Substitutions in a minibinder against an Actinomycetes CBS domain-containing protein

Target, a CBS domain-containing protein from Actinomycetes: MPLELHDDTATLVGVVTVDEVEQLVGWLRAARKPKVSLRRCNHLHTGALQALLLFKPKISAAPNNAFLAAQVLPLLDSSQRNRR

Starting binder: SEEERQKEALEVLKEELEKIEKDEGVSERAKKVFKIFVIDYAASHIDSIKDHIKALKKIKKEVEKMELDDKEQVIKVLEILEKILEEFA

Predicted starting complex, target first:
């Protein structure tokens, strides 16, 4: 299950493809205080990456995957700074 | 071939990223939207250029529904990305 979605928490697992993007976006739009774990995520389709950047959920667990940790996470964390 | 077009598009995307990052008229969020697309595109060749264009169109629709103070700048960079990829599709 690439998306394990609950009321306000999500775990992204393995490879998140284009097939999961609509469900992820719908969940992000509906959740009040969304939290997303990337710990077990190895790949994110660009639509999922953009959704995380735009909706700014809290990243509850940093990715173990080297590319996501080094290149993606820093961009997601900085997007949650004092925005008004 | 698809691979050759993908490599050519990447070169154009990298050149445009350098311009976007120096453009003071582009918000920090819009710069990040452009940058993360290019980084992901360079790292993965799973999706075709046409699939990337479809994803950009969908992301633009989602941005149009959002209440962002820099919405027009985010849409602008998404359209630049789309236009670049359309030249190679």
């Amino acid at each position: 299950m690439p998306l394990e979605l609950h009321d306000d928490t999500a775990t992204l697992v393995g490879v998140v493809t284009v097939d999961e993007v609509e469900q992820l976006v719908g969940w992000l739009r509906a959740a009040r205080k969304p939290k997303v774990s990337l710990r077990r995520c190895n790949h994110l389709h660009t639509g999922a990456l953009q959704a995380l950047l735009l909706f700014k959920p809290k990243i509850s667990a940093a990715p173990n995957n080297a590319f996501l940790a080094a290149q993606v996470l820093p961009l997601l964390d900085s997007s949650q700074r004092n925005r008004r | 071939s698809e691979e050759e077009r993908q490599k050519e598009a990447l070169e154009v995307l990298k050149e445009e990223l350098e311009k976007i990052e120096k453009d003071e008229g582009v918000s920090e969020r819009a710069k990040k939207v452009f940058k993360i697309f290019v980084i992901d595109y360079a790292a993965s060749h799973i999706d075709s250029i046409k699939d990337h264009i479809k994803a950009l169109k969908k992301i633009k629709k989602e941005v149009e529904k959002m209440e962002l103070d820099d919405k027009e700048q985010v849409i602008k960079v998404l359209e630049i990305l789309e236009k670049i990829l359309e030249e190679f599709a």

Every structure described here, and every gain, loss or lack of change in binding, was computed rather than measured.

1. The starting binder, the first template, was changed by Val63Lys, and predicted binding was impaired. Val63, in the binder's third helix, had rested against target Leu54. The variant could not be placed reliably on the target, so its contacts were unknown, but a charged lysine was probably a poor partner for that leucine. The template kept valine.

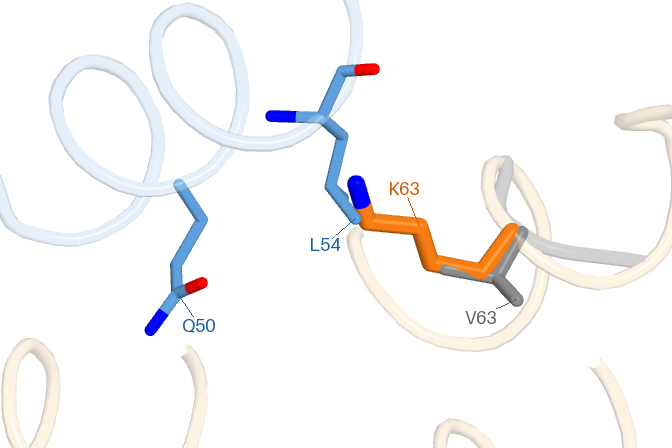
Val63Lys laid onto the earlier design's pose, with the old side chain in gray, the new one in orange, and target Gln50 and Leu54 in blue. In every panel, a dashed line is a polar contact in that particular model; the description keeps to bonds found in a majority of the models.

2. With Ile39Asn/Lys65Tyr, predicted binding weakened. In the template, Ile39 of the second helix lay against target Phe67, while Lys65 of the third helix touched target Arg29, bringing like charges together. No dependable bound arrangement emerged for this design. Losing a hydrophobic partner for Phe67 may have outweighed any relief of repulsion, although the two effects could not be separated. Neither substitution was kept.

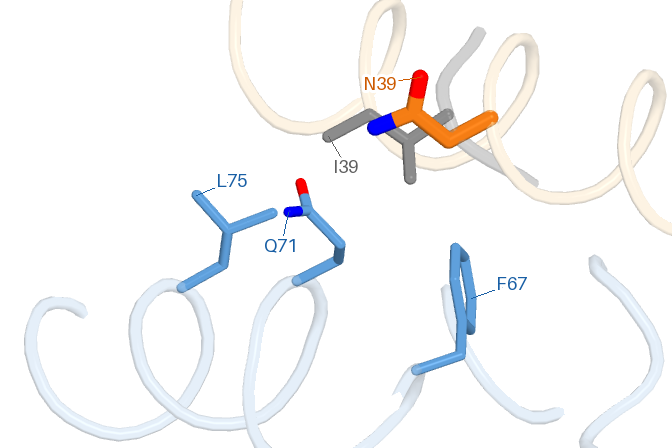
Ile39Asn, shown with target Phe67, Gln71 and Leu75.

3. The Ala55Gly variant was assessed next, and its modelled binding was far stronger than the template's. Ala55, in the binder's third helix, had grazed target His45 and Thr46, and glycine made similarly faint contact with target Val18, His45 and Gly47. The gains appeared elsewhere: binder Asp40 formed a hydrogen bond to the backbone of target Thr46, while binder Ile46 packed against target His43 and binder Asp47 hydrogen-bonded to it. Removing the methyl group plausibly let the surfaces settle closer together. This design became the template.

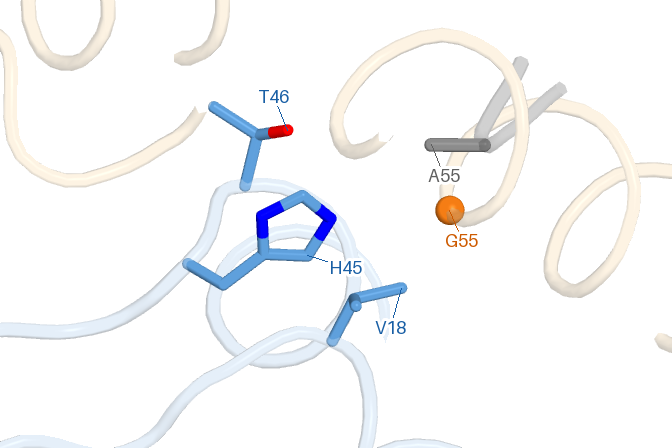
Ala55Gly beside target Val18, His45 and Thr46.

4. Judged against the new template, Asp47Ile greatly diminished predicted binding. From a binder loop, Asp47 had hydrogen-bonded to target His43 and His45 and also leaned on the latter. The variant had no trustworthy placement. An isoleucine side chain cannot form such bonds, and its branching near the backbone may also have suited the loop poorly. Aspartate was retained.

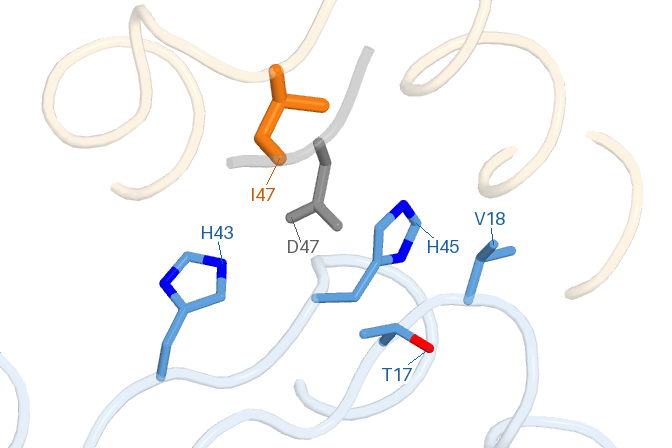
Asp47Ile with target Thr17, Val18, His43 and His45.

5. Ala43Asn strengthened predicted binding to the target. Both side chains at this position in the binder's second helix lay against target Phe67, and the hydrogen bond from binder Asp40 to the backbone of target Thr46 was lost. The larger asparagine may have met the aromatic ring more fully, but the contacts gave no clear reason for the gain. Asn43 joined Gly55 in the template.

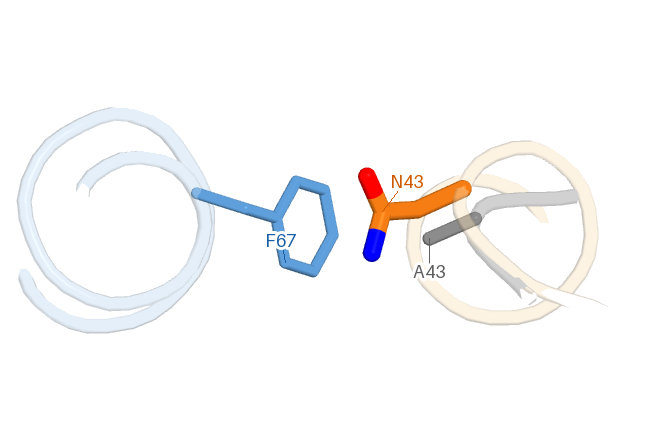
Ala43Asn next to target Phe67.

6. The binder was changed by Asp47Tyr, and a large impairment of computed binding followed. Tyrosine still touched target His43 and His45 but made neither of the aspartate's hydrogen bonds. Farther away, binder Ile36 lost contact with target Leu49, and the salt bridge between binder Lys58 and target Glu22 disappeared. Accommodating this ring seemed to disturb the interface well beyond the loop, and the substitution was dropped.

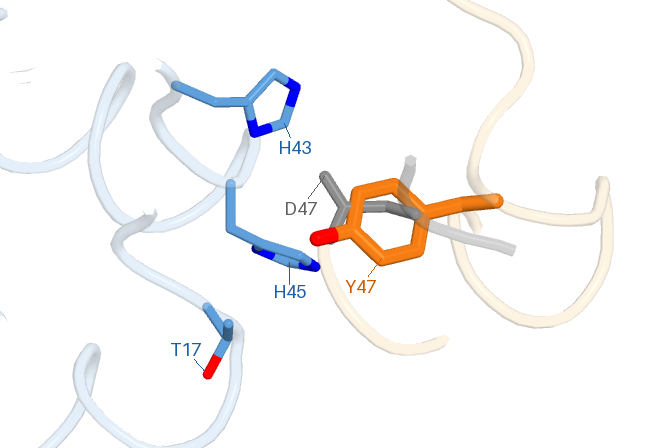
Asp47Tyr, shown with target Thr17, His43 and His45.

7. With Lys61Asn, predicted binding held about steady. Neither residue at this position in the binder's third helix made lasting contact with the target, which probably explained why shortening the side chain and removing its charge mattered so little. The template was left as it was.

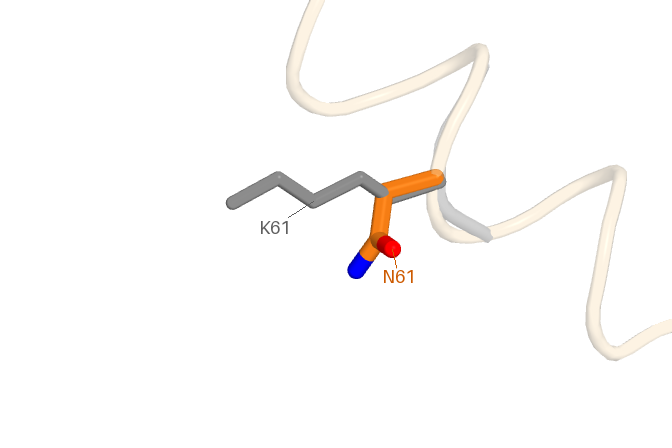
Lys61Asn, with no target residue near enough to be drawn.

8. For the Ile39Gln variant, modelled binding was far weaker than the template's. Ile39 had packed against target Phe67 and Gln71, whereas glutamine touched the former and hydrogen-bonded to the latter. Binder His52 gained contact with target Thr46, and binder Arg29 no longer sat near the like charge of target Lys56. However, hydrogen bonds were lost between binder Lys32 and target Ser78 and between binder Asp47 and target His45. In line with design 2, the result suggested that a polar amide was a poor replacement for hydrophobic bulk here, even when it found a bonding partner. Ile39 stayed.

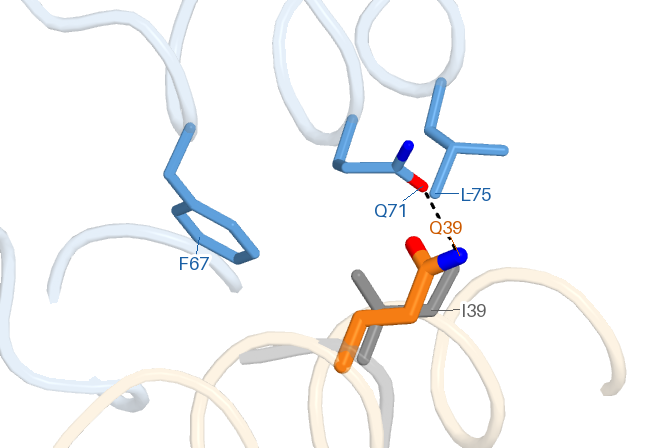
Ile39Gln beside target Phe67, Gln71 and Leu75.

9. Relative to the template, Phe37His/Lys58Ile conferred improved predicted binding. In the binder's second helix, histidine preserved the phenylalanine's contact with target Thr46 and added a hydrogen bond to it. In the third helix, Lys58 had touched target Val18 and Val21 and formed a salt bridge with target Glu22, while isoleucine simply packed against Val21 and Glu22. Binder Asp40 gained contact with target Thr46, and binder His52 met target His45 and hydrogen-bonded to Thr46, although binder Lys32 lost its bond to target Ser78. Either the polar network around Thr46 or the hydrophobic fit at Val21 could have been responsible. Both substitutions entered the template.

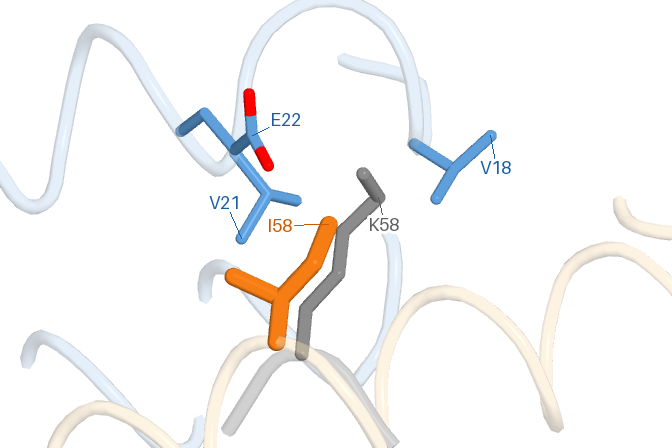
Lys58Ile with target Val18, Val21 and Glu22.

10. Lys32Trp left predicted binding essentially unchanged. Lys32, in the binder's second helix, had touched target Leu53, and tryptophan also reached target Leu75, Ser78 and Ser79. Meanwhile, target His45 lost its hydrogen bond from binder Asp47 and its contact with binder His52. The broader footprint may have been offset by these losses, and tryptophan was not carried forward.

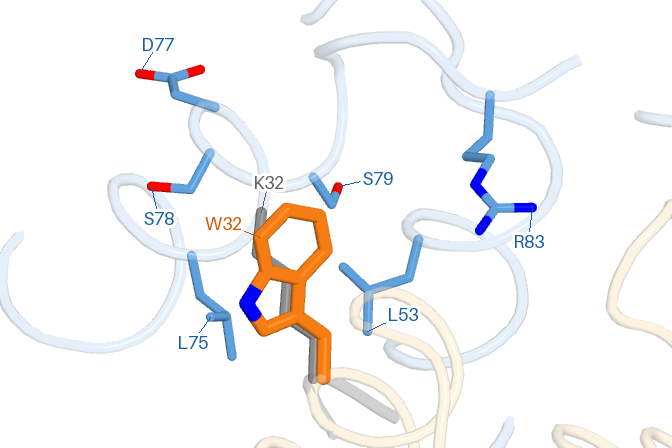
Lys32Trp among target Leu53, Leu75, Asp77, Ser78, Ser79 and Arg83.

11. The binder was changed by Asp51Gln, which impaired computed binding. Both residues at this third-helix position touched target Val18 and made a backbone hydrogen bond with target His45. At target Thr46, binder Asp40 exchanged packing for a hydrogen bond, and binder His52 lost its packing. A short, negatively charged side chain may have suited the site better, but the unchanged local contacts left the cause uncertain. The template kept Asp51.

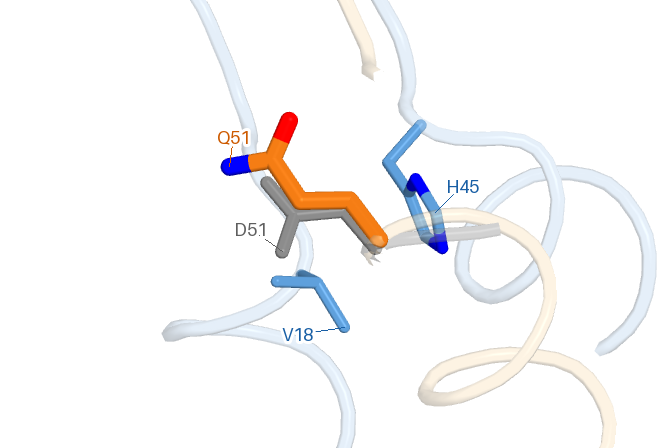
Asp51Gln next to target Val18 and His45.

12. With Asp47Phe, modelled binding held roughly steady. Phenylalanine gave up the hydrogen bonds to target His43 and His45 but lay against target Val15, Thr17 and His45. At target Thr46, binder His37 lost its hydrogen bond and binder Asp40 switched from packing to bonding, while binder Asp51 parted from target Val18. The new packing, which tyrosine had not achieved, possibly compensated for the lost bonds. Isoleucine and tyrosine had been tried on earlier templates, however, so the comparison was imperfect. Asp47 remained.

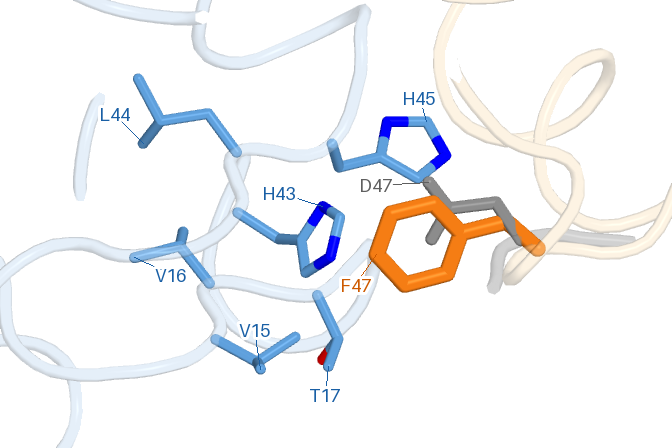
Asp47Phe with target residues including Val15, Thr17, His43 and His45.

13. The Ile46Val/Gly55Ile variant was predicted to bind far more weakly than the template. Ile46, in a binder loop, had rested on target His43, and binder Gly55 had only brushed target Val18 and His45. No reliable complex was obtained. Crowding at position 55 would fit the earlier benefit of trimming alanine to glycine, though the shorter valine could also have contributed. Both substitutions were discarded.

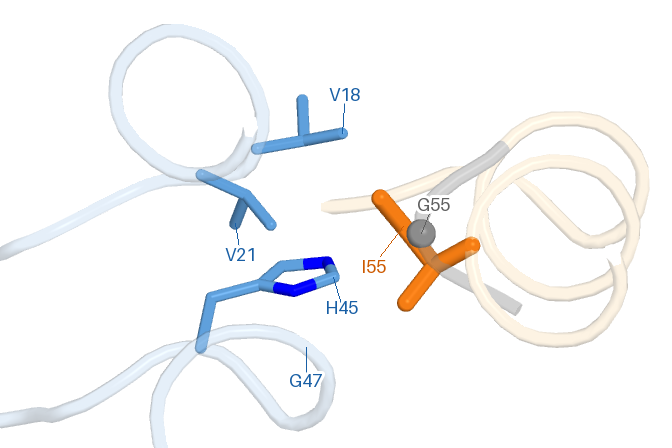
Gly55Ile, shown with target Val18, Val21, His45 and Gly47.

14. Judged against the template, Lys32Val/His37Gln conferred no appreciable change in predicted binding. Valine kept the contact with target Leu53 and added target Leu75, while glutamine reproduced the histidine's packing and hydrogen bond at target Thr46. Binder Asp40 traded packing for a bond to that threonine, binder Arg29 left target Leu54, and binder Asp47 lost its bond to target His45. Position 37 appeared able to serve without a ring, at least in this pairing. Neither substitution was adopted.

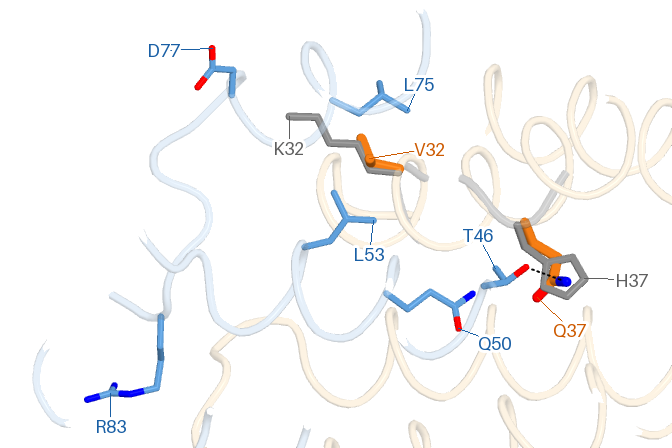
Lys32Val/His37Gln with target residues including Thr46, Gln50, Leu53 and Leu75.

15. His52Leu left computed binding about the same. His52, in the binder's third helix, had touched target His45 and Thr46 and hydrogen-bonded to the threonine, whereas leucine kept only the packing against Thr46. Binder Leu56 gained contact with that residue as binder Asp40 lost it, and the bond from binder Asp47 to target His45 disappeared. The histidine's hydrogen bond thus seemed dispensable, but the template retained His52.

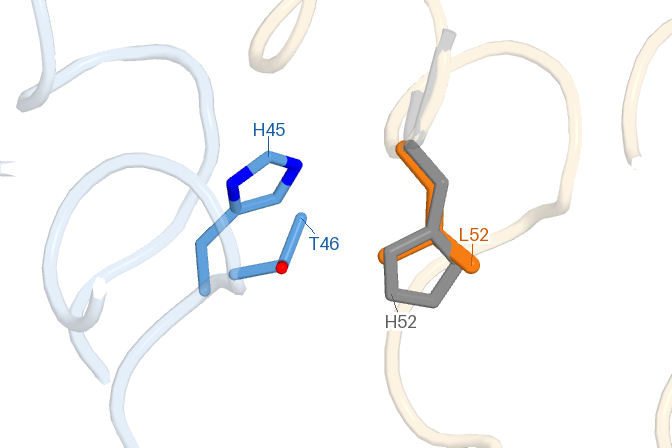
His52Leu beside target His45 and Thr46.

16. The binder's third helix was changed by Lys54Leu/Leu56Val, with no net effect on predicted binding. Leucine only skimmed target Val18, where Lys54 had packed, and valine lost the faint contact of Leu56 with target Gln50. Binder Lys32 regained its hydrogen bond to target Ser78, while target His45 lost its bond from binder Asp47 and its contact with binder His52. Both substituted positions seemed peripheral, and the template stood.

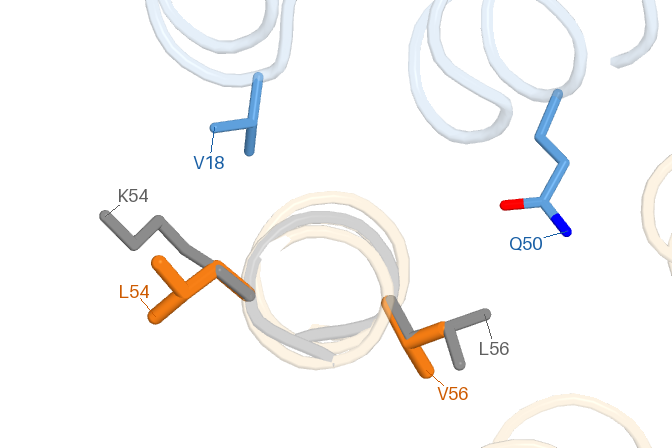
Lys54Leu/Leu56Val with target Val18 and Gln50.

17. With Ile58Leu/Leu78Asp, modelled binding weakened sharply. Leu58 touched target Val21 and Glu22 as isoleucine had. In the binder's fourth helix, Leu78 had scarcely reached target Gln50, whereas aspartate hydrogen-bonded to it. Gln50 also engaged binder His37 but lost its backbone hydrogen bond with binder Val33, and target His45 again lost its bond from binder Asp47 and its contact with binder His52. The new charge may have redirected Gln50 or unsettled the binder's own packing, although neither substitution was tested alone. Both were rejected.

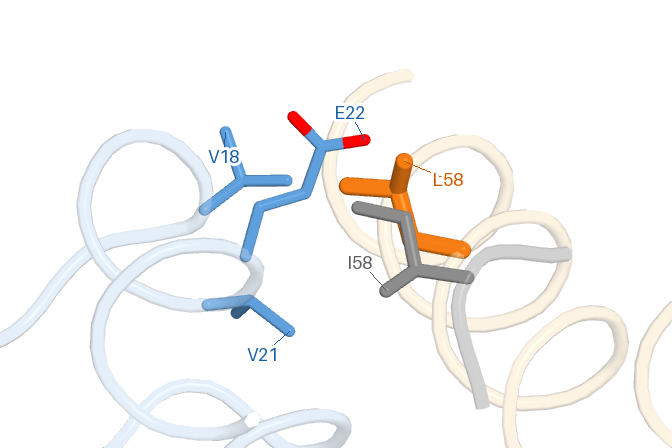
Ile58Leu next to target Val18, Val21 and Glu22.

18. The Leu56Phe variant showed predicted binding on par with the template's. Where leucine had only grazed target Gln50, phenylalanine packed against both it and target Thr46. In exchange, binder Asp40 lost contact with Thr46, and target His45 lost the same bond and contact as in design 17. The added bulk apparently redistributed contacts without improving the fit, and it was not kept.

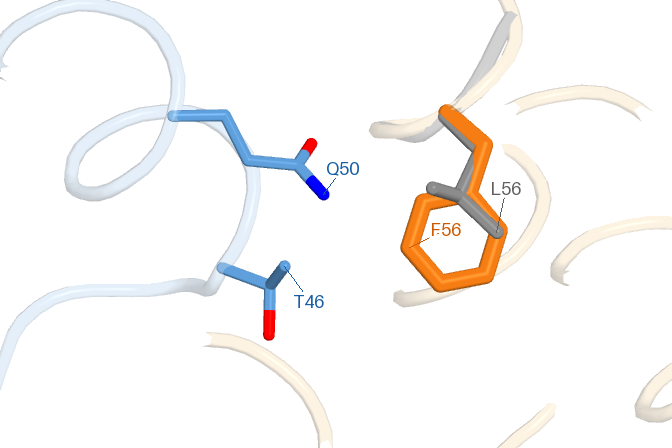
Leu56Phe, shown with target Thr46 and Gln50.

The best binder overall was design 9, carrying Phe37His/Ala43Asn/Ala55Gly/Lys58Ile relative to the start. It was predicted to bind far better than the starting binder, and its interface was modelled with confidence.

Final binder: SEEERQKEALEVLKEELEKIEKDEGVSERAKKVFKIHVIDYANSHIDSIKDHIKGLKIIKKEVEKMELDDKEQVIKVLEILEKILEEFA

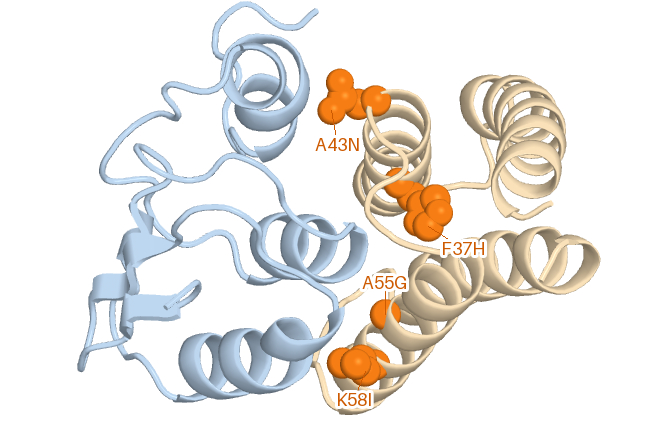
The whole final complex, with the target in pale blue, the binder in pale orange and the side chains that differ from the start as orange spheres.

The predictions favored a binder that met this target with its second and third helices and the loop between them. Hydrophobic side chains carried much of the interface: binder Val33, Val63 and Met66 gathered at target Leu54, binder Ile36 met target Leu49, Leu53 and Leu75, and binder Ile59 covered target Gly47, Gln50 and Ala51. Of these, only Val63 was varied. The favored binder also had isoleucine at 39, asparagine at 43 against target Phe67 and, most clearly, glycine at 55, where there seemed to be little room for a side chain.

Polar contacts centered on target His43, His45 and Thr46. Here the predictions favored aspartate at binder positions 47 and 51, although phenylalanine was tolerated at 47. A hydrogen-bonding residue at binder position 37 was favored in combination with Ile58. Elsewhere, binder Glu62 formed a salt bridge with target Arg29, whose importance went untested.

The predictions argued against lysine at binder position 63, polar amides at 39, isoleucine or tyrosine at 47 and glutamine at 51. Paired substitutions also cast doubt on isoleucine at 55 and aspartate at 78. Larger aromatic residues at 32 and 56 added local contacts without any expected gain in binding.